# Designing a minibinder against an actinomycete transcriptional regulator

This site poses a problem of mixed chemistry. On a largely helical surface, leucines and alanines lie among arginines, lysines and a few acids. A binder has to cover the nonpolar patches without stranding the neighboring charges away from water or a partner.

The target is a transcriptional regulator from Actinomycetes, possibly a single domain of it: MALRGALTLQRAVAAGRLNRAEESYAYLRHARELADRIGEGRNDHNTEFGPTNVSLHEVSVAVDLGDAGLALRAAQAIDISGLSPERQARFGIDLAKAHAQRRQVDDAVSTLEKVLHAAPELFHTKPTVKQLVTDLQAMSPQPPEQLQALARELGLPEE

The starting minibinder has 68 residues: SFLERQRAIMAKWDNAPDSEHIAIIEEFLAFLDEANFKADTIEPEELRIMLKQQGEFIDKQRDWLDKQ

Folding the sequences together gives this model.
Amino acid sequence: MALRGALTLQRAVAAGRLNRAEESYAYLRHARELADRIGEGRNDHNTEFGPTNVSLHEVSVAVDLGDAGLALRAAQAIDISGLSPERQARFGIDLAKAHAQRRQVDDAVSTLEKVLHAAPELFHTKPTVKQLVTDLQAMSPQPPEQLQALARELGLPEE
Amino acid sequence: SFLERQRAIMAKWDNAPDSEHIAIIEEFLAFLDEANFKADTIEPEELRIMLKQQGEFIDKQRDWLDKQ
Repeated sequence: MALRGALTLQRAVAAGRLNRAEESYAYLRHARELADRIGEGRNDHNTEFGPTNVSLHEVSVAVDLGDAGLALRAAQAIDISGLSPERQARFGIDLAKAHAQRRQVDDAVSTLEKVLHAAPELFHTKPTVKQLVTDLQAMSPQPPEQLQALARELGLPEE
Repeated sequence: SFLERQRAIMAKWDNAPDSEHIAIIEEFLAFLDEANFKADTIEPEELRIMLKQQGEFIDKQRDWLDKQ
């Protein structure tokens, strides 16, 4: 059951990448049904499949589909304190992308500062982070100093 | 094996021109559908390895999508 649930989450992500929103959300609903039967506190076969994992994928899919409202709403229900630093950082990057989609530059920057603090190696190495900071600079005719500090961390030109 | 088939799909990604990446994701989704349908025929450890590689591939796809 857990391994099928994990496969179904991967199907949801792939469908979202193909911009098949209805199909992607249908897979997320099926994965949610499976996760509710298993419940929290199980890590069957080291898949980490469960309700929290489904919610993390829902955020990621919603960001990929440009549905920032859903991404931010789904993110509110997630307790990340028990996640590995890598998973917390991936979640933070998704949140920052959702904020950027809504042109909420200060919120995106605040979120990325938390990623830098919690997982500095991931922050410095992920191409997605460099692209996101570049996009935020482009949105900001007068970028806040905190954004410029993030750009310096990444070796990017300052505005 | 399913793992070998998965690796063959993933190997296409690194050398493909940008025009082929969407088709590779389509092939990957069709493969995932088959793997899910036949999941009981896949050894659990093989499936765990497949799932880990799938996560890595999804990250690589995201990096590509963000550059578009």

All structures here are computed, and each change in binding is a model's judgment of the interface rather than a measurement.

At the start, the binder's helix 2 lays L29 across target R11, A14, A15 and L18, while D33 pairs with target R11. Helix 3 runs from target L3 and L7, past R17, to D94 and K97. Each step alters the best design so far, and every change is to the binder.

## 1. D18→E, I22→P and F57→M

Predicted affinity falls sharply. Positions 18 (helix 2) and 57 (helix 3) have no steady target contact before or after, and position 22 only grazes target L18 either way. Binder L65 loses target R17. Proline lacks a backbone NH and may disturb helix 2, but the contacts do not settle the cause.

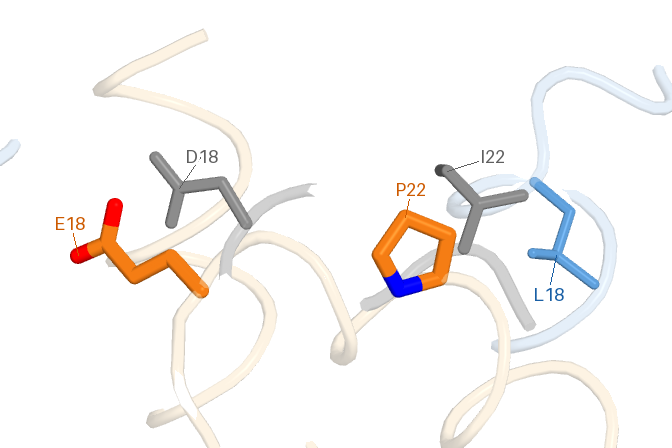
I22→P and D18→E near target L18, with old side chains in gray, new ones in orange and target residues in blue. Each close-up shows one of several predicted models, with close polar atoms joined by dashes; only those that persist from model to model count as bonds in the text.

## 2. I22→V and L65→W

This pair is predicted to be damaging. V22 no longer reaches target L18. In helix 3, L65 rested against target R17, whereas W65 hydrogen-bonds to its backbone, and binder I58 loses its backbone hydrogen bond to R17. The bulky ring may unsettle the fit there. The starting design stays.

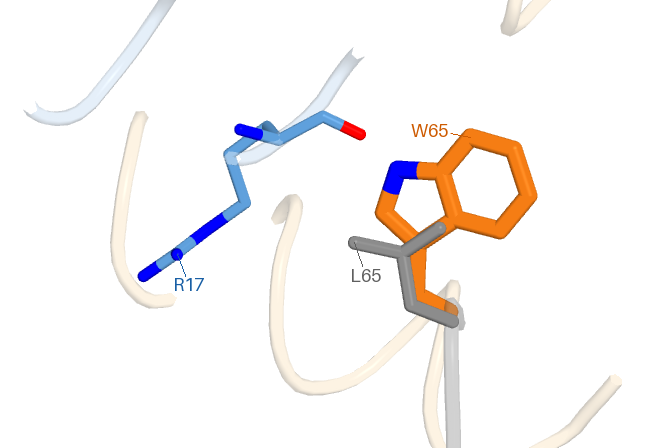
L65→W beside target R17.

## 3. A39→I and G55→D

Predicted affinity rises, and both changes are carried forward. In helix 2, A39 only skimmed target R4 and L7, but I39 lies against R4, whose long stem offers nonpolar surface. In helix 3, D55 gives target Q10 a hydrogen bond that glycine's missing side chain could not.

Elsewhere, binder N36 gains a hydrogen bond to target R4 and binder D59 pairs with target K126, although binder D40 gives up its salt bridge to R4. Either change could be responsible for the gain.

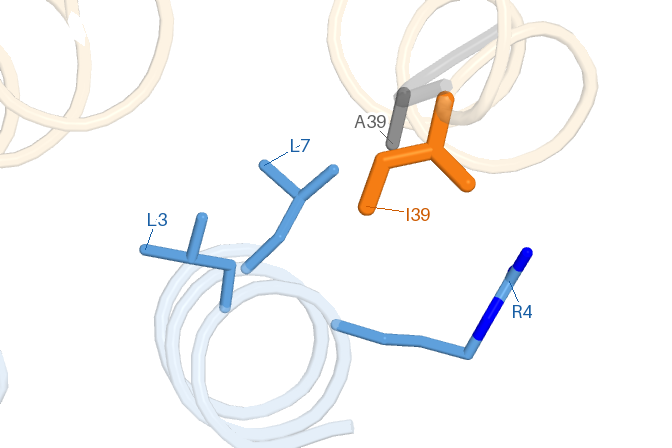
A39→I with target L3, R4 and L7.

## 4. Q54→G and K67→R

These helix 3 changes are predicted to be advantageous, and both are kept. G54 gives up most of the glutamine's contact with target Q10, while R67 meets target P127 as the lysine did. The new contacts lie elsewhere: binder L32 reaches target L7, and binder L51 reaches target L3. Removing a side chain may let the helices settle closer.

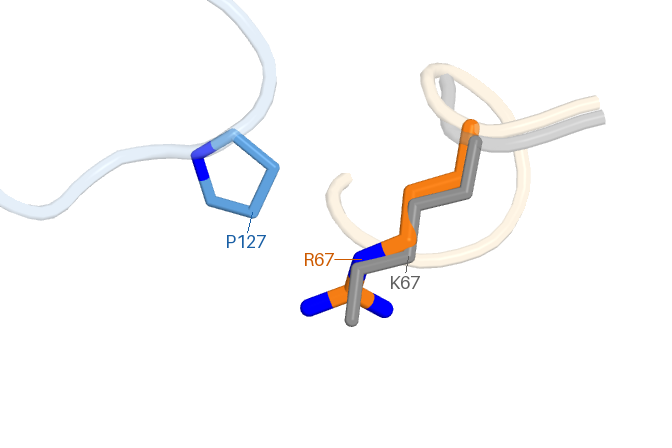
K67→R next to target P127.

## 5. N36→D, L47→M and D66→A

Predicted affinity holds about level, so the set is not adopted. D36, in helix 2, forms salt bridges with target R4 and R11, which neutral asparagine could not. In helix 3, M47 keeps the contact with target L3. A66 sits against target P127 and T128, giving up the aspartate's salt bridge to K97 and hydrogen bond to T128. Gains and losses may cancel.

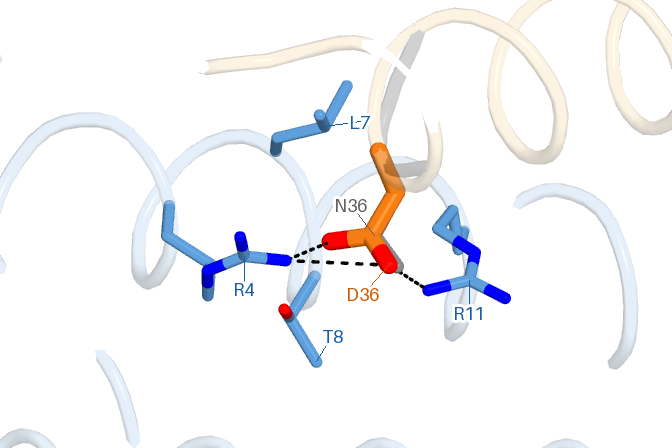
N36→D among target R4, L7, T8 and R11.

## 6. E26→L and L32→V

A large fall in predicted affinity follows these helix 2 changes. L26 touches target L18 as the glutamate did. L32 spanned target L7, Q10 and R11, but the shorter valine misses Q10, and binder I58 and Q61 lose their hydrogen bonds to target R17. Lost reach is a plausible cause, and valine is also a poorer helix former.

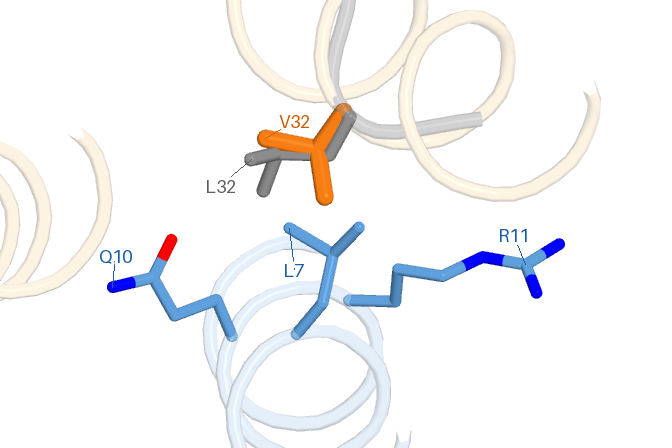
L32→V facing target L7, Q10 and R11.

## 7. I39→Q and D66→T

The combination is predicted to be severely damaging. Q39 stays against target R4 and hydrogen-bonds to it, but binder N36 loses its own hydrogen bonds to R4. T66 trades the bonds to target K97 and T128 for packing against P127, T128 and Q131. Step 5 lost those bonds without net harm, so suspicion leans toward the disturbance around R4.

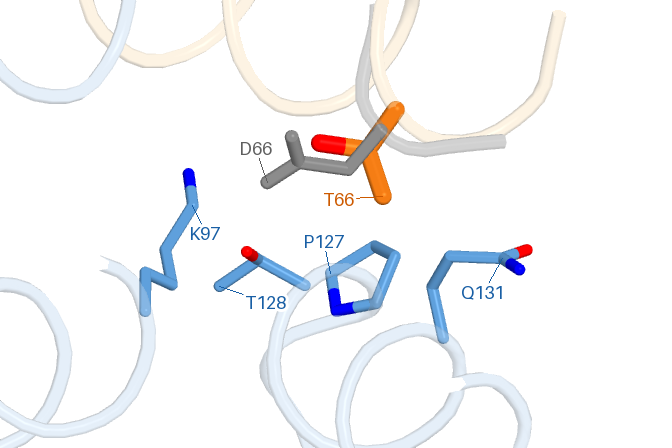
D66→T with target K97, P127, T128 and Q131.

## 8. I39→V and R62→K

Predicted affinity drops steeply. V39 only brushes target R4, and binder N36 again loses its hydrogen bonds there. In helix 3, K62 retains the arginine's salt bridges to target D64 and D94 but not its hydrogen bond to S60. Conservative swaps can still alter reach and hydrogen-bond geometry, and either could matter here.

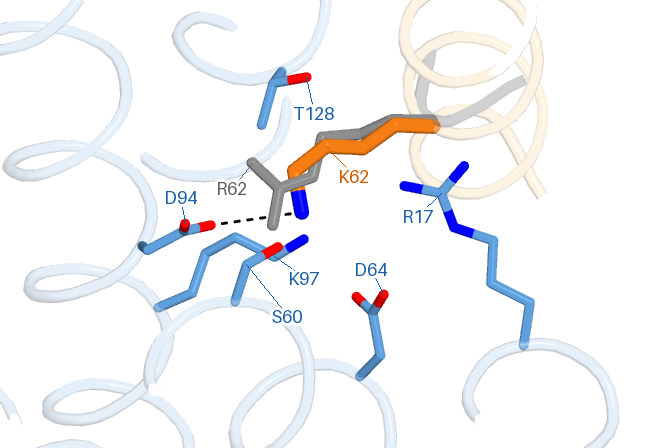
R62→K amid target R17, S60, D64, D94 and K97.

## 9. R48→H and R62→N

Together these are predicted to be highly damaging. Position 48, in helix 3, goes from no steady contact to a faint touch on target H45, N46 and T47. N62 hydrogen-bonds to target R17 but abandons S60, D64 and D94. Leaving those acids without their binder partner is the likelier cost.

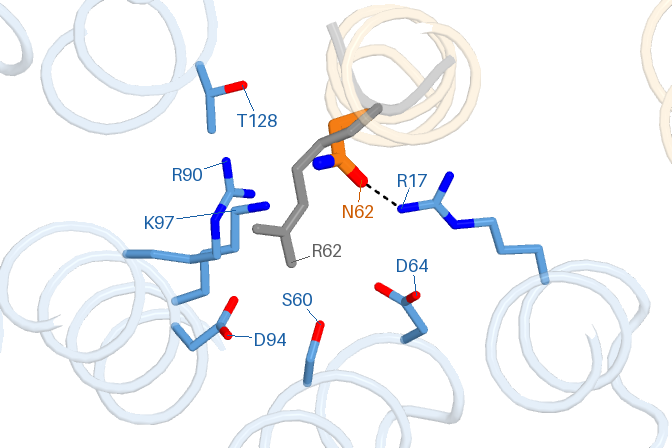
R62→N with target R17, S60, D64 and D94.

## 10. A35→I, L47→M and L51→V

All three are predicted to be tolerated as a set, though none is kept. I35, in helix 2, makes fuller contact with target L7 than alanine did, and M47 adds L7 to its contact with target L3. V51, in helix 3, withdraws from both leucines while keeping A6 and Q10. Coverage of this nonpolar patch seems transferable between neighbors.

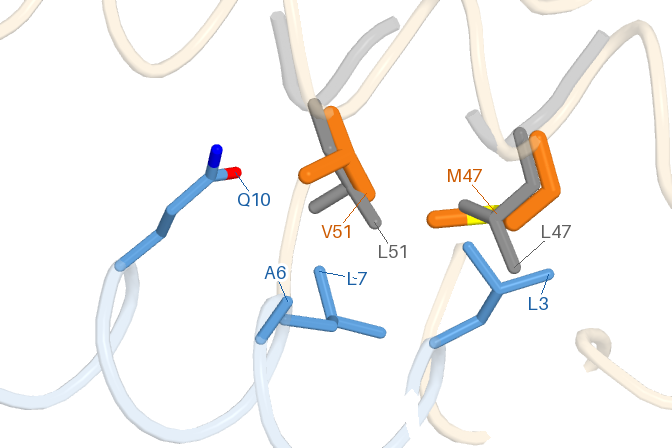
L51→V and L47→M over target L3, A6, L7 and Q10.

## 11. I22→L and R62→L

Predicted affinity is essentially unchanged, but the binder adopts a different pose. L62 leaves target S60, D64 and D94 to lie against R4 and L7, and position 22 moves from the edge of target L18 to the edge of L3. This therefore does not show that leucine can replace arginine in the original pose. The step 4 design stays.

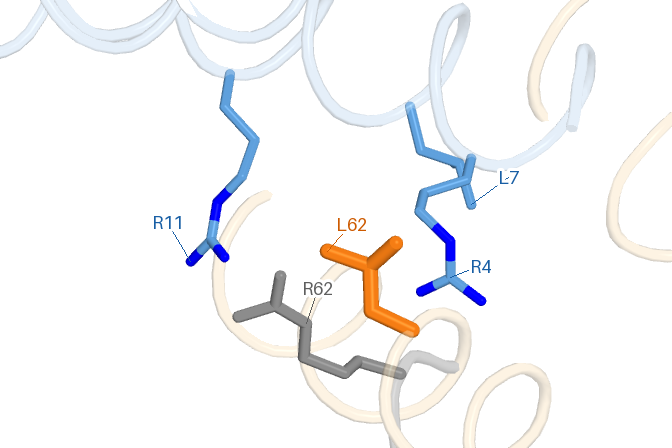
R62→L near target R4, L7 and R11, with the old binder laid onto the new pose.

## 12. E26→R and R48→K

Predicted affinity hardly moves, and the pair is set aside. R26 keeps its contact with target L18 despite bringing positive charge near R20, while K48 picks up target H45. Position 26 seems to contribute through its nonpolar stem, with little preference for charge.

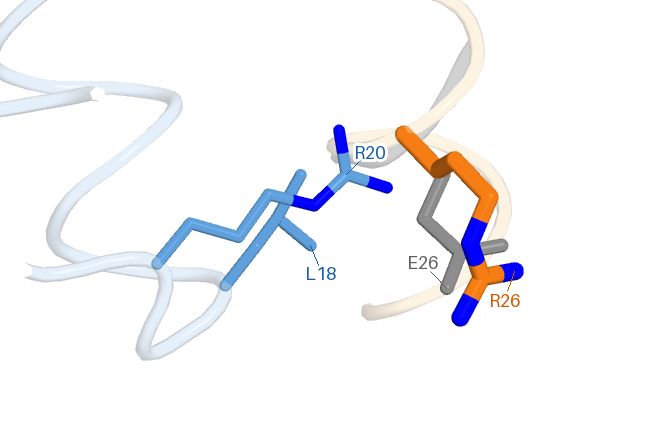
E26→R beside target L18 and R20.

## 13. D33→E and Q61→M

Here predicted affinity falls a long way. In helix 2, D33 formed a salt bridge with target R11. The longer E33 hydrogen-bonds to Y27 instead and remains near the like-charged E23. In helix 3, M61 loses the glutamine's hydrogen bond to target R17, and binder I58 loses its own. Weaker holds on both arginines may explain the result.

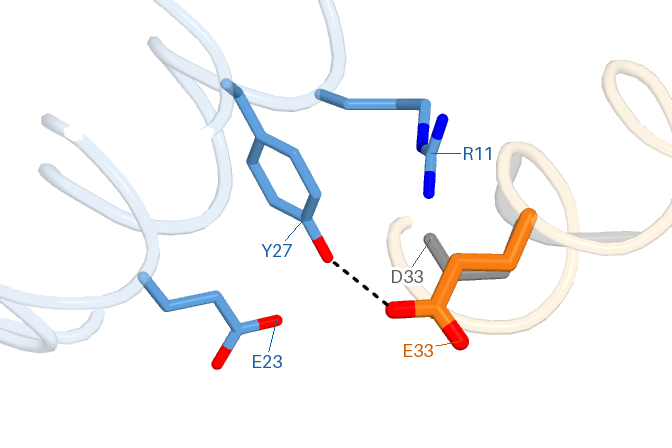
D33→E with target R11, E23 and Y27.

## 14. I39→R and R67→N

The predicted damage is large. N67 still touches target P127. R39 still lies against target R4 but puts like charges together, and binder N36 loses its hydrogen bonds to R4. That loss has now accompanied glutamine, valine and arginine at 39, suggesting that isoleucine's shape helps position R4.

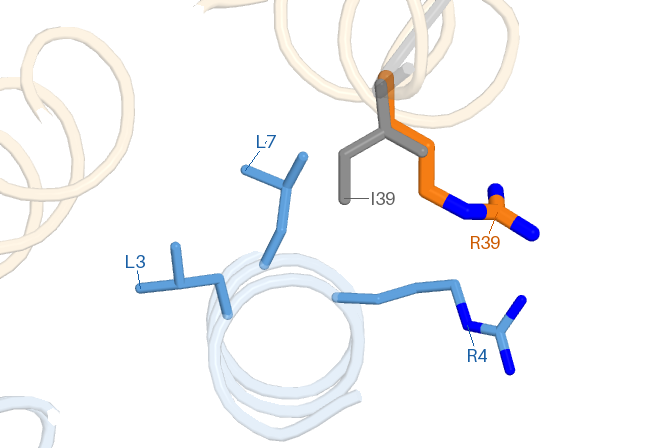
I39→R with target L3, R4 and L7.

## 15. N36→D, I58→L and D66→A

Predicted affinity rises, and this becomes the best design so far. As in step 5, D36 pairs with target R4 and R11, and A66 rests against target P127 and T128. In helix 3, L58 keeps the isoleucine's contacts with target Q10, V13 and R17 and adds A14. Binder I25 and R62 gain packing against target R17, though binder Q61 loses its hydrogen bond there.

This set differs from step 5 only in having I58→L instead of L47→M. That points to a better fit for leucine at 58, at least in this company.

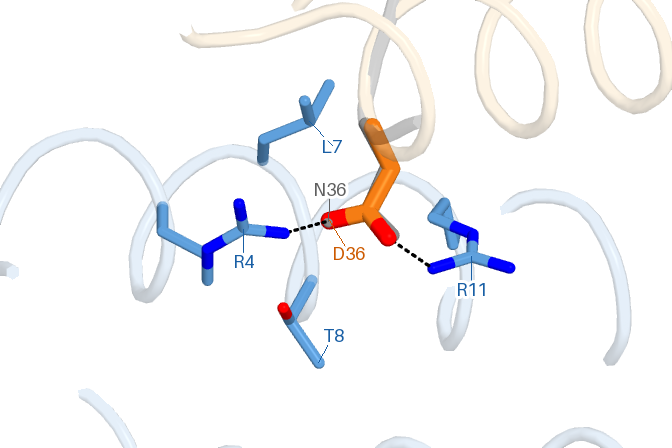
N36→D alongside target R4, L7, T8 and R11.

## 16. L58→I and R62→L

The outcome is a steep fall in predicted affinity. I58 loses target A14. L62 forfeits the bonds to target S60, D64 and D94 and only grazes R17, K97 and T128. Binder I25 and L65 also lose target R17. Unlike in step 11, no new pose appears to compensate, though the reversal at 58 may share the cost.

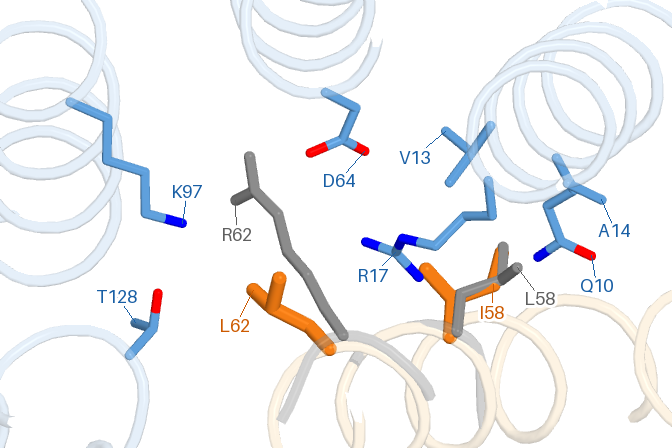
R62→L and L58→I with target Q10, V13, A14, R17, D64 and K97.

## 17. L32→D and D36→E

This pair is predicted to be damaging and is dropped. D32 loses target Q10, as valine did, and places a charge against nonpolar target L7. E36 preserves the salt bridges to target R4 and R11 but loses the backbone hydrogen bond to R4. Either loss of fit could contribute.

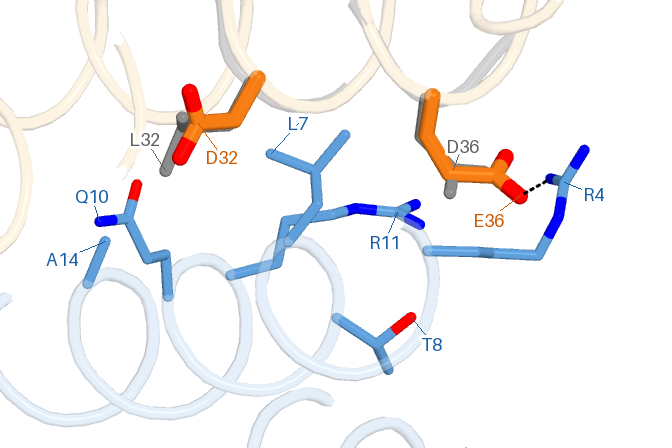
D36→E and L32→D with target R4, L7, Q10 and R11.

## What this target wants from a binder

The overall best design comes from step 15, with a predicted affinity far above that of the start and a confidently modelled interface. It carries N36→D, A39→I, Q54→G, G55→D, I58→L, D66→A and K67→R.

Its sequence is: SFLERQRAIMAKWDNAPDSEHIAIIEEFLAFLDEADFKIDTIEPEELRIMLKQGDEFLDKQRDWLARQ

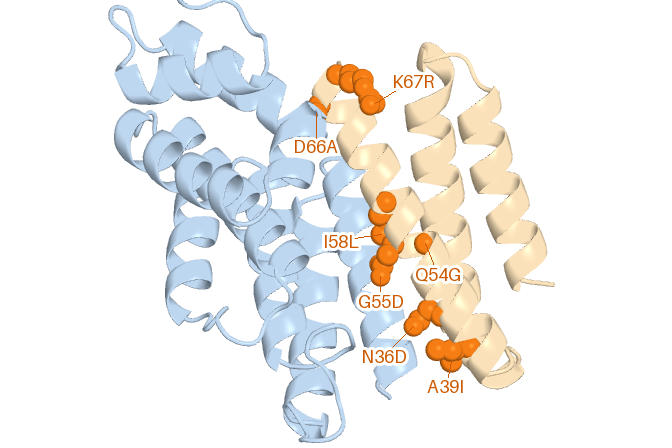
The final complex, with the target in pale blue, the binder in pale orange and side chains that differ from the start as orange spheres.

The predictions favor nonpolar side chains along the target's stretch from L3 to L18. Binder I25, L29, L32, L47, L51 and L58 provide that cover, while I39 and L65 lie against target R4 and R17. Shape appears to matter most at 32 and 58, where leucine is preferred, and at 39, where isoleucine is.

Around this core, the favored design matches polar groups closely. Binder D33 pairs with target R11, and D36 with R4 and R11. Binder D55 hydrogen-bonds to target Q10, and the acids at 59 and 63 meet target R90 and K126. Binder R62 reaches target S60, D64 and D94. Positions 26, 47 and 48 look more permissive, and small residues are accepted at 54 and 66.

The predictions argue against shortening or charging L32, replacing I39, lengthening D33, or removing R62 in this pose. Proline at 22 and tryptophan at 65 are also suspect. Because every change came with others, these preferences are inferences, and the firmest are those that recur across steps.